# Fitting a helical minibinder to a DUF3892 protein

The site on this DUF3892 domain-containing protein from Bacilli mixes aromatic and aliphatic side chains with acidic groups and polar loops. A binder must cover the greasy parts while leaving the polar groups with partners or access to water. All structures and binding effects here are computed, and none has been tested experimentally.

Target sequence: MIYADKITFNRGDEKRLETIVRIHLFSTSGEGISGWYYKEDINEWLHENSYKIVVYIDPYPELIPVDGDNVKYVRSSKDDTEEDNLLKLDTYYEKQ

Starting minibinder, 82 residues: MTQAEREEEIVRLAKKQVKKLERTNNKALKNKDYDKANETIAAVYLLGKRELHKMKKGSPSYKDLDAYAKQSIKEMKKKLAQ

Backbone model:
């Protein structure tokens, strides 16, 4: 299983799904894949592959690719809360 | 160390990890663990993208790793389809 557990933003951007820069992934199978990935690469992968990435917050909602007008990004499947579970992950900032 | 030398080391380490993932994929197929086999294919794809971002696009090392990862994925998908 591949899990998303952390996200980054650029300083000065509003914290929205569209403004996430990178997502930290880890898995139980591949020690070499733990690390940070650009949201665009994750979006592309999700379009091309059936294997799921899930958010590391119970109930582990899957990541879903979203193709906006000028941005390719990801969301998680909805739960009972208003905020996307992806936005609830530990947040870091990109280096300036 | 030069940028080219840094990129060569990135490729060397990435190929080592891809080979480890290929061994895991082979074991998964032998055990008929198709979920694990699919996971290792995803892992090679993601690893390739992560390491390619560390290199100058179009450099010899970039092209080497990109081709290597794509070939590895192709081979694993072929085995999975059998």
């Amino acid at each position: 299983m591949i899990y998303a557990d952390k996200i980054t933003f650029n300083r000065g951007d509003e914290k929205r799904l569209e403004t996430i820069v990178r997502i930290h992934l880890f898995s139980t199978s591949g020690e070499g894949i733990s690390g940070w990935y650009y949201k665009e690469d994750i979006n592309e992968w999700l379009h091309e592959n059936s294997y799921k990435i899930v958010v590391y917050i119970d109930p582990y909602p899957e990541l879903i690719p979203v193709d906006g007008d000028n941005v390719k990004y990801v969301r998680s499947s909805k739960d009972d809360t208003e905020e996307d579970n992806l936005l609830k992950l530990d947040t870091y900032y990109e280096k300036q | 160390m030069t940028q080219a030398e840094r990129e060569e080391e990135i490729v060397r380490l990435a190929k080592k990890q891809v080979k480890k993932l290929e061994r895991t994929n082979n074991k998964a197929l032998k055990n008929k663990d198709y979920d694990k086999a699919n996971e290792t294919i995803a892992a090679v794809y993601l690893l390739g993208k992560r390491e390619l971002h560390k290199m100058k696009k179009g450099s010899p090392s970039y092209k080497d790793l990109d081709a290597y990862a794509k070939q590895s994925i192709k081979e694993m998908k072929k085995k999975l389809a059998q």

Each variant makes one edit in the binder's second helix and is compared with the parent, meaning the best design so far.

## The serine loop and the target helix

Binder K36 only grazes S29 in a target loop. What does an aromatic ring, K36Y, do here?

Prediction: The edit is tolerated, with no clear change, and the parent stays. The tyrosine lies against target S29 and hydrogen bonds to its backbone, so added contacts need not bring an advantage.

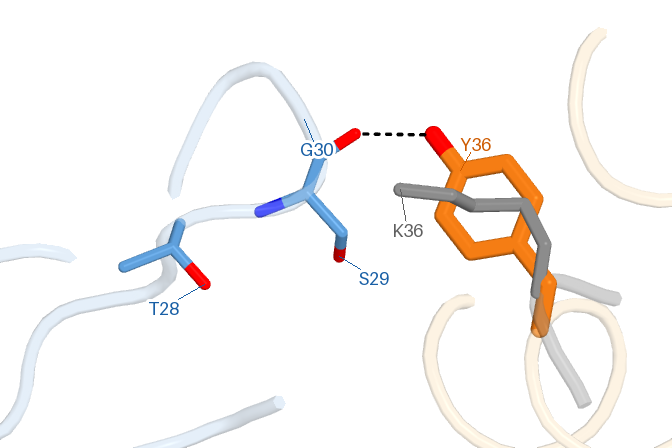
K36Y beside target T28, S29 and G30, with the old side chain gray, the new one orange and target residues blue. Only one of the repeated predictions is pictured each time, with dashes for its possible hydrogen bonds; only those that persist from model to model count as bonds in the text.

Binder Y45 rests on E44 and W45 of the target helix and hydrogen bonds to E44. How does Y45N fare?

Prediction: The modelled interface deteriorates, and tyrosine stays. Asparagine still touches target W45 and bonds to E48, which also gains a salt bridge from binder K49. These polar links apparently cannot replace a broad ring.

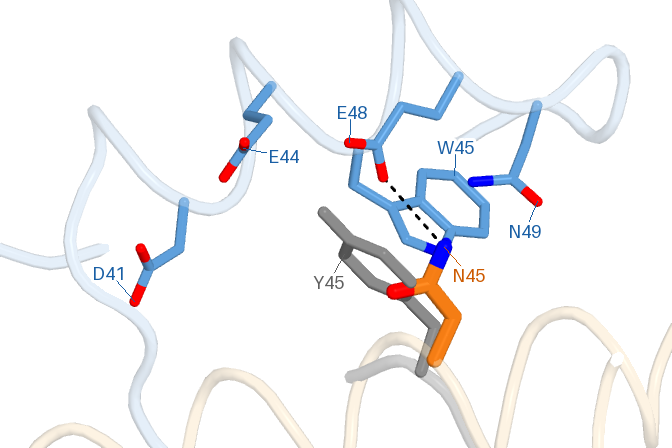
Y45N with target D41, E44, W45, E48 and N49.

Back at binder K36, with its glancing contact to target S29, what follows from K36L?

Prediction: Leucine is expected to enhance affinity, and this variant becomes the parent. It reaches target S29 as faintly as lysine does, so the contacts leave the gain unexplained.

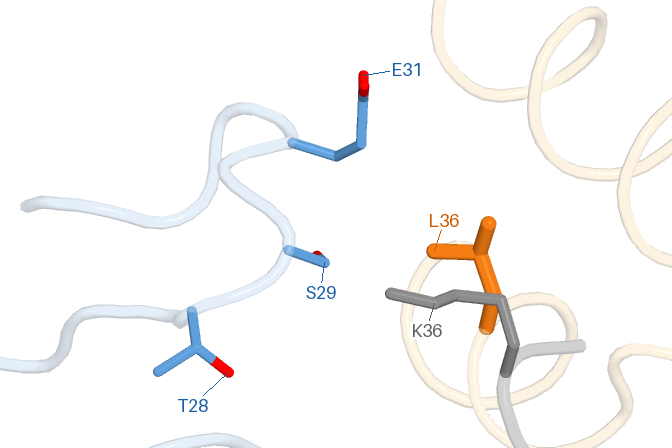
K36L near target T28, S29 and E31.

## The two ends of the interface

Binder H53 sits against target Y38 and hydrogen bonds to D41. What happens with the larger ring of H53Y?

Prediction: The edit is predicted to destabilize the complex and is dropped. Tyrosine keeps both partners, but binder R50 loses its hydrogen bond to target Y37 as other contacts form. The extra bulk may shift how the helix sits.

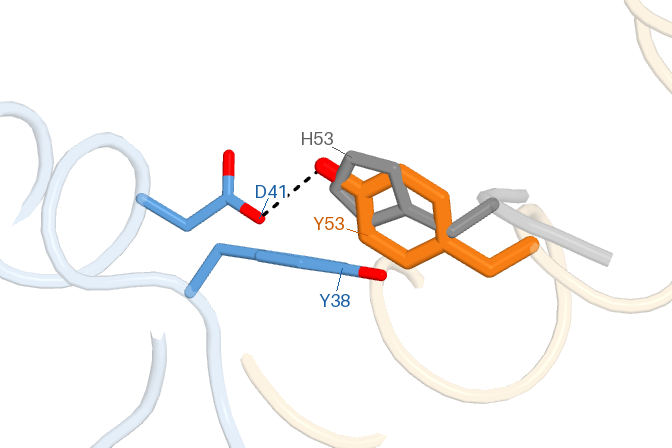
H53Y with target Y38 and D41.

And if the smaller amide of H53N replaces that histidine beside target Y38 and D41?

Prediction: This is a large predicted loss, so histidine remains. Asparagine makes the same kinds of contact with both residues. Histidine's particular size and bonding geometry may matter, though the contacts alone do not show why.

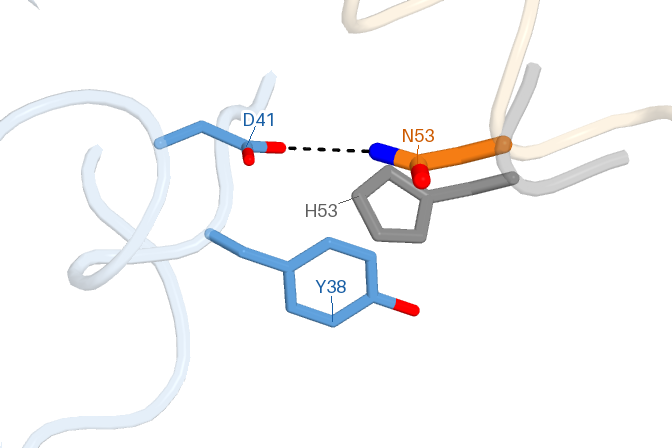
H53N with target Y38 and D41.

At the opposite end, binder D35 lies just within reach of target Y51. What is the effect of making it nonpolar with D35L?

Prediction: Leucine is expected to reduce affinity and is not kept. It too only brushes target Y51, so it probably leaves a greasy group exposed where aspartate is comfortably hydrated.

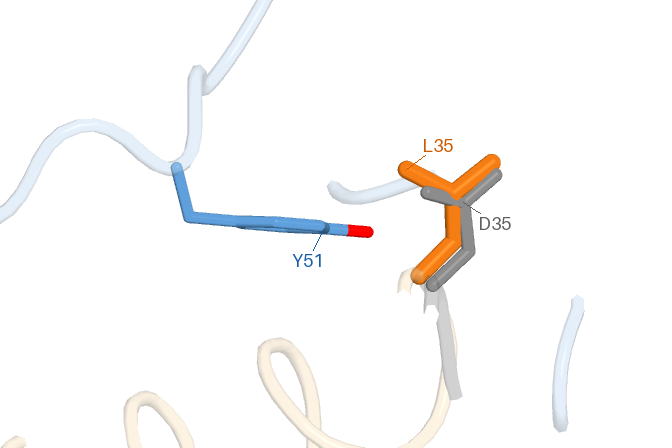
D35L next to target Y51.

Binder E39 hydrogen bonds to the target's M1 backbone and to S27, S29 and Y51, while leaning on I2 and Y51. How does its neutral counterpart, E39Q, compare?

Prediction: The edit is predicted to be damaging, and glutamate stays. Glutamine holds the bonds to target S27, S29 and Y51 but loses M1 and I2. A charged group may anchor better here, in glutamate's case near the target's amino terminus.

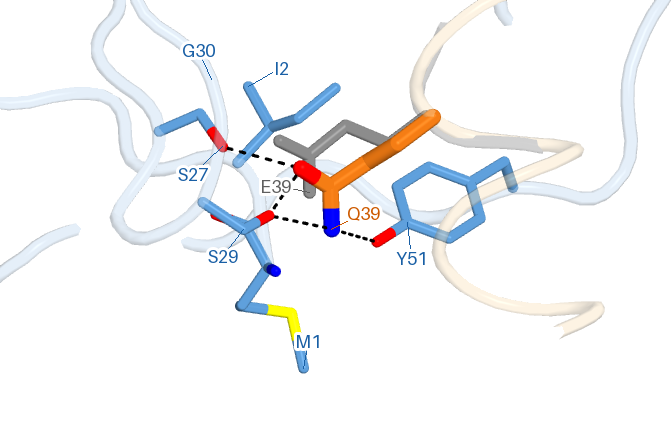
E39Q among target M1, I2, S27, S29, G30 and Y51.

## The middle of the site

Binder L46 nestles against target I33 and Y37. What comes of introducing a charge with L46K?

Prediction: The modelled interface deteriorates sharply, and the parent is unchanged. No reliable binding arrangement emerges, so there are no new contacts to read. The cost of burying a charge among nonpolar groups is a plausible cause.

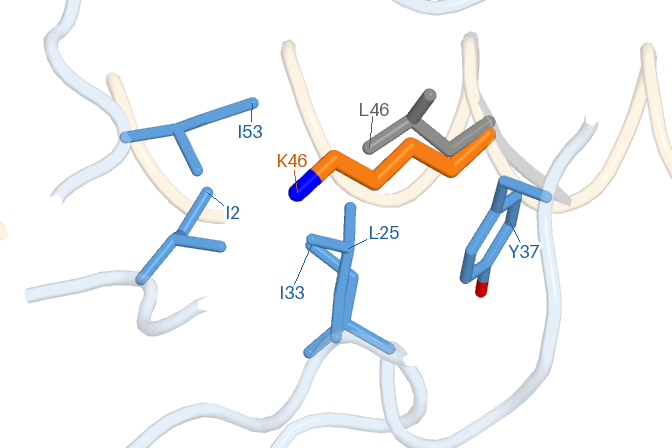
L46K laid onto the parent's pose, with target I2, L25, I33, Y37 and I53.

What if the leucine facing target I33 and Y37 instead shrinks to a methyl group, L46A?

Prediction: A severe loss is predicted, and leucine is retained. Again the binder cannot be placed with confidence. Alanine presumably leaves a gap, suggesting that this position needs volume as well as nonpolar character.

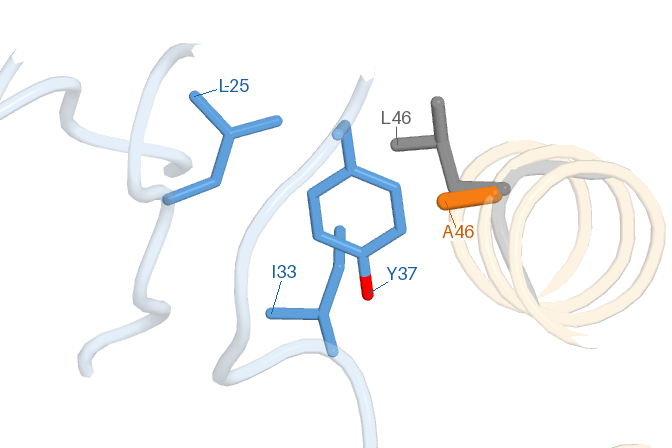
L46A superimposed on the parent's pose, with target L25, I33 and Y37.

Binder Y45 covers target E44 and W45 and hydrogen bonds to E44. What does removing its hydroxyl, Y45F, do?

Prediction: The edit is predicted to stabilize the complex greatly, and it joins K36L in the parent. Phenylalanine covers the same two residues without the hydrogen bond. Taken with Y45N, this suggests that the ring does the useful work, while the hydroxyl may not repay the cost of leaving water.

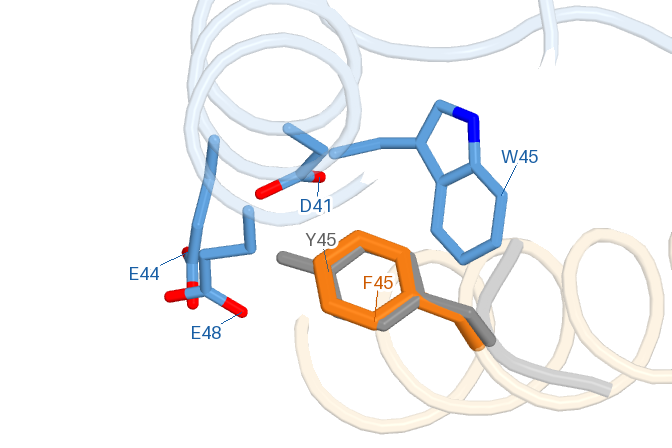
Y45F against target D41, E44, W45 and E48.

## The polar cluster at the target's amino terminus

Binder E39 now bonds to the backbones of target M1 and G30 and to S27, S29 and Y51, and it also touches I2. How is E39F received?

Prediction: Affinity is expected to fall, and the edit is set aside. The ring contacts target I2, S27, S29, G30, I33 and Y51 but makes no hydrogen bonds. It probably covers polar groups without satisfying them.

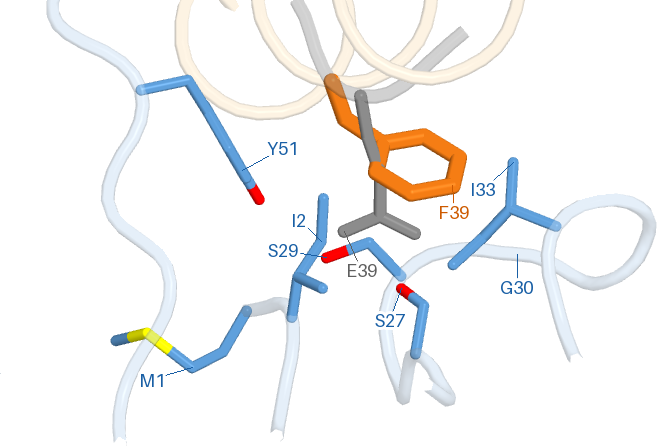
E39F among target M1, I2, S27, S29, G30, I33 and Y51.

What about reversing the charge within that same hydrogen-bond network, with E39R?

Prediction: Arginine is predicted to be tolerated, about level with glutamate, which stays in the parent. It bonds to target S29 and Y51 and forms a salt bridge with E31. That pairing may offset the lost bond to target M1, a compensation unavailable to glutamine or phenylalanine.

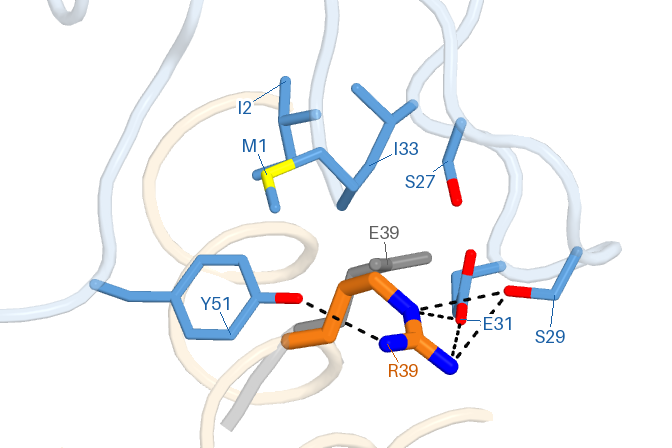
E39R with target M1, I2, S27, S29, E31, I33 and Y51.

## The strands and their neighbouring loop

Binder R50 lies along Y37 on a target strand and hydrogen bonds to it. What results from R50W?

Prediction: The edit is predicted to be highly damaging and is discarded. The variant has no dependable bound structure. A rigid, bulky indole may not fit where arginine's flexible chain does.

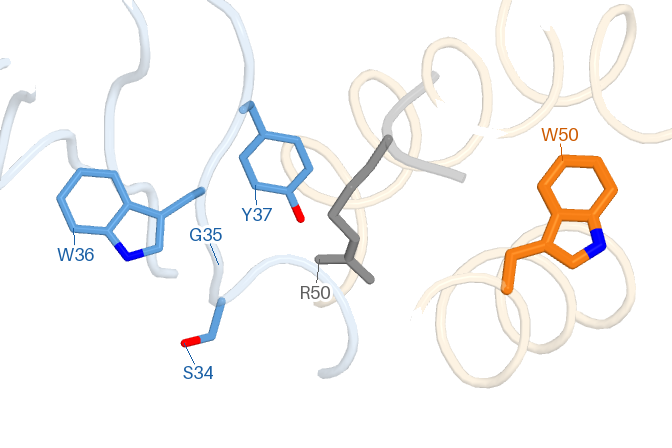
R50W laid onto the parent's pose, with target S34, G35, W36 and Y37.

In the current parent, binder L46 rests only on target Y37. How does an aromatic side chain, L46F, compare?

Prediction: The modelled interface improves, and L46F is carried forward. The ring reaches target L25, Y37, I42, W45 and I53, spanning strands and helix. Filling this nonpolar pocket seems to outweigh the hydrogen bonds lost from binder E39 to target S27 and from binder R50 to target Y37.

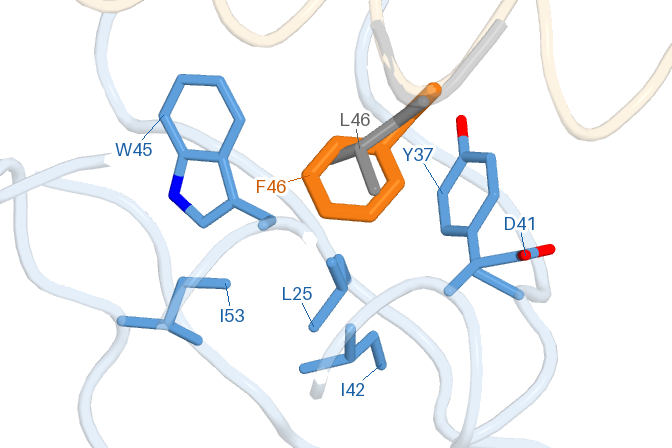
L46F with target L25, Y37, D41, I42, W45 and I53.

With binder F46 seated among those target residues, what does the branched aliphatic chain of F46I do?

Prediction: Isoleucine is expected to reduce affinity steeply, so phenylalanine stays. The new side chain meets target I33, Y37, D41 and W45 but misses L25, I42 and I53. Reach and shape appear to count, beyond hydrophobicity alone.

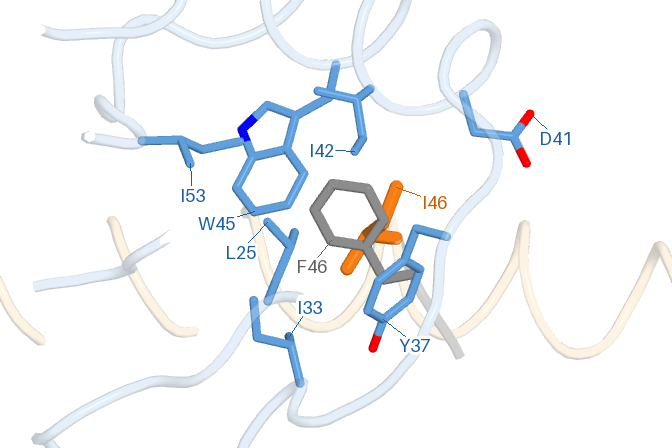
F46I with target L25, I33, Y37, D41, I42, W45 and I53.

Binder L36 now leans on E31 in the target loop. What happens when L36G removes the side chain?

Prediction: The modelled interface is about as good as before, and the parent keeps leucine. Glycine makes no lasting target contact, while binder E39 picks up bonds to target S27 and the G30 backbone. Leucine's own packing therefore seems dispensable.

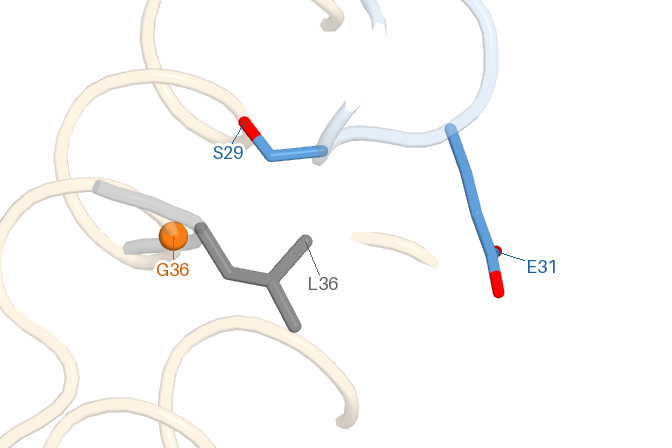
L36G near target S29 and E31.

## The whole interface

The best design is K36L/Y45F/L46F, a large predicted gain over the start, with a confidently modelled interface.

Final sequence: MTQAEREEEIVRLAKKQVKKLERTNNKALKNKDYDLANETIAAVFFLGKRELHKMKKGSPSYKDLDAYAKQSIKEMKKKLAQ

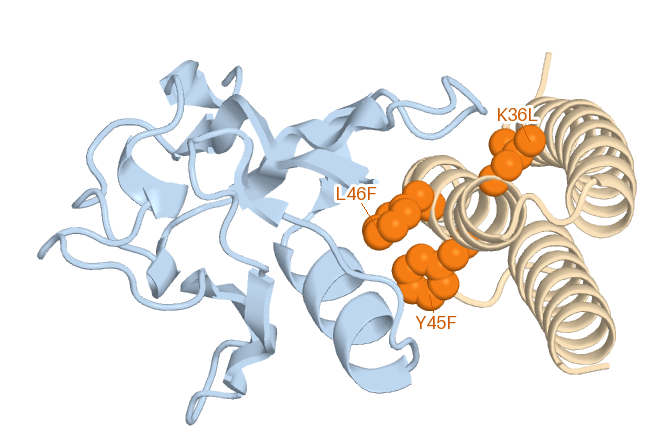
The final complex, with the target pale blue, the binder pale orange and the K36L/Y45F/L46F side chains as orange spheres.

The predictions favor a helix with two adjacent phenylalanines at the centre of its binding face. Binder F45 covers target E44 and W45, where a plain ring does better than tyrosine or a small amide. Binder F46 fills the pocket formed by target L25, Y37, I42, W45 and I53. Leucine serves less well there, and lysine, alanine and isoleucine are the choices to avoid.

Around this centre, the predictions favor polar binder residues: histidine at 53 against target Y38 and D41, glutamate or arginine at 39 bonding to target S29 and Y51, and aspartate over leucine at 35. They also favor arginine over tryptophan at 50, although that arginine has no steady target contact in the final model. Binder K49 forms a salt bridge with target E44, but no variant tests it. Position 36 accepts leucine or glycine about equally. Overall, the models reward nonpolar bulk that fits the central pocket and disfavor it in place of the polar side chains at 35, 39 and 50.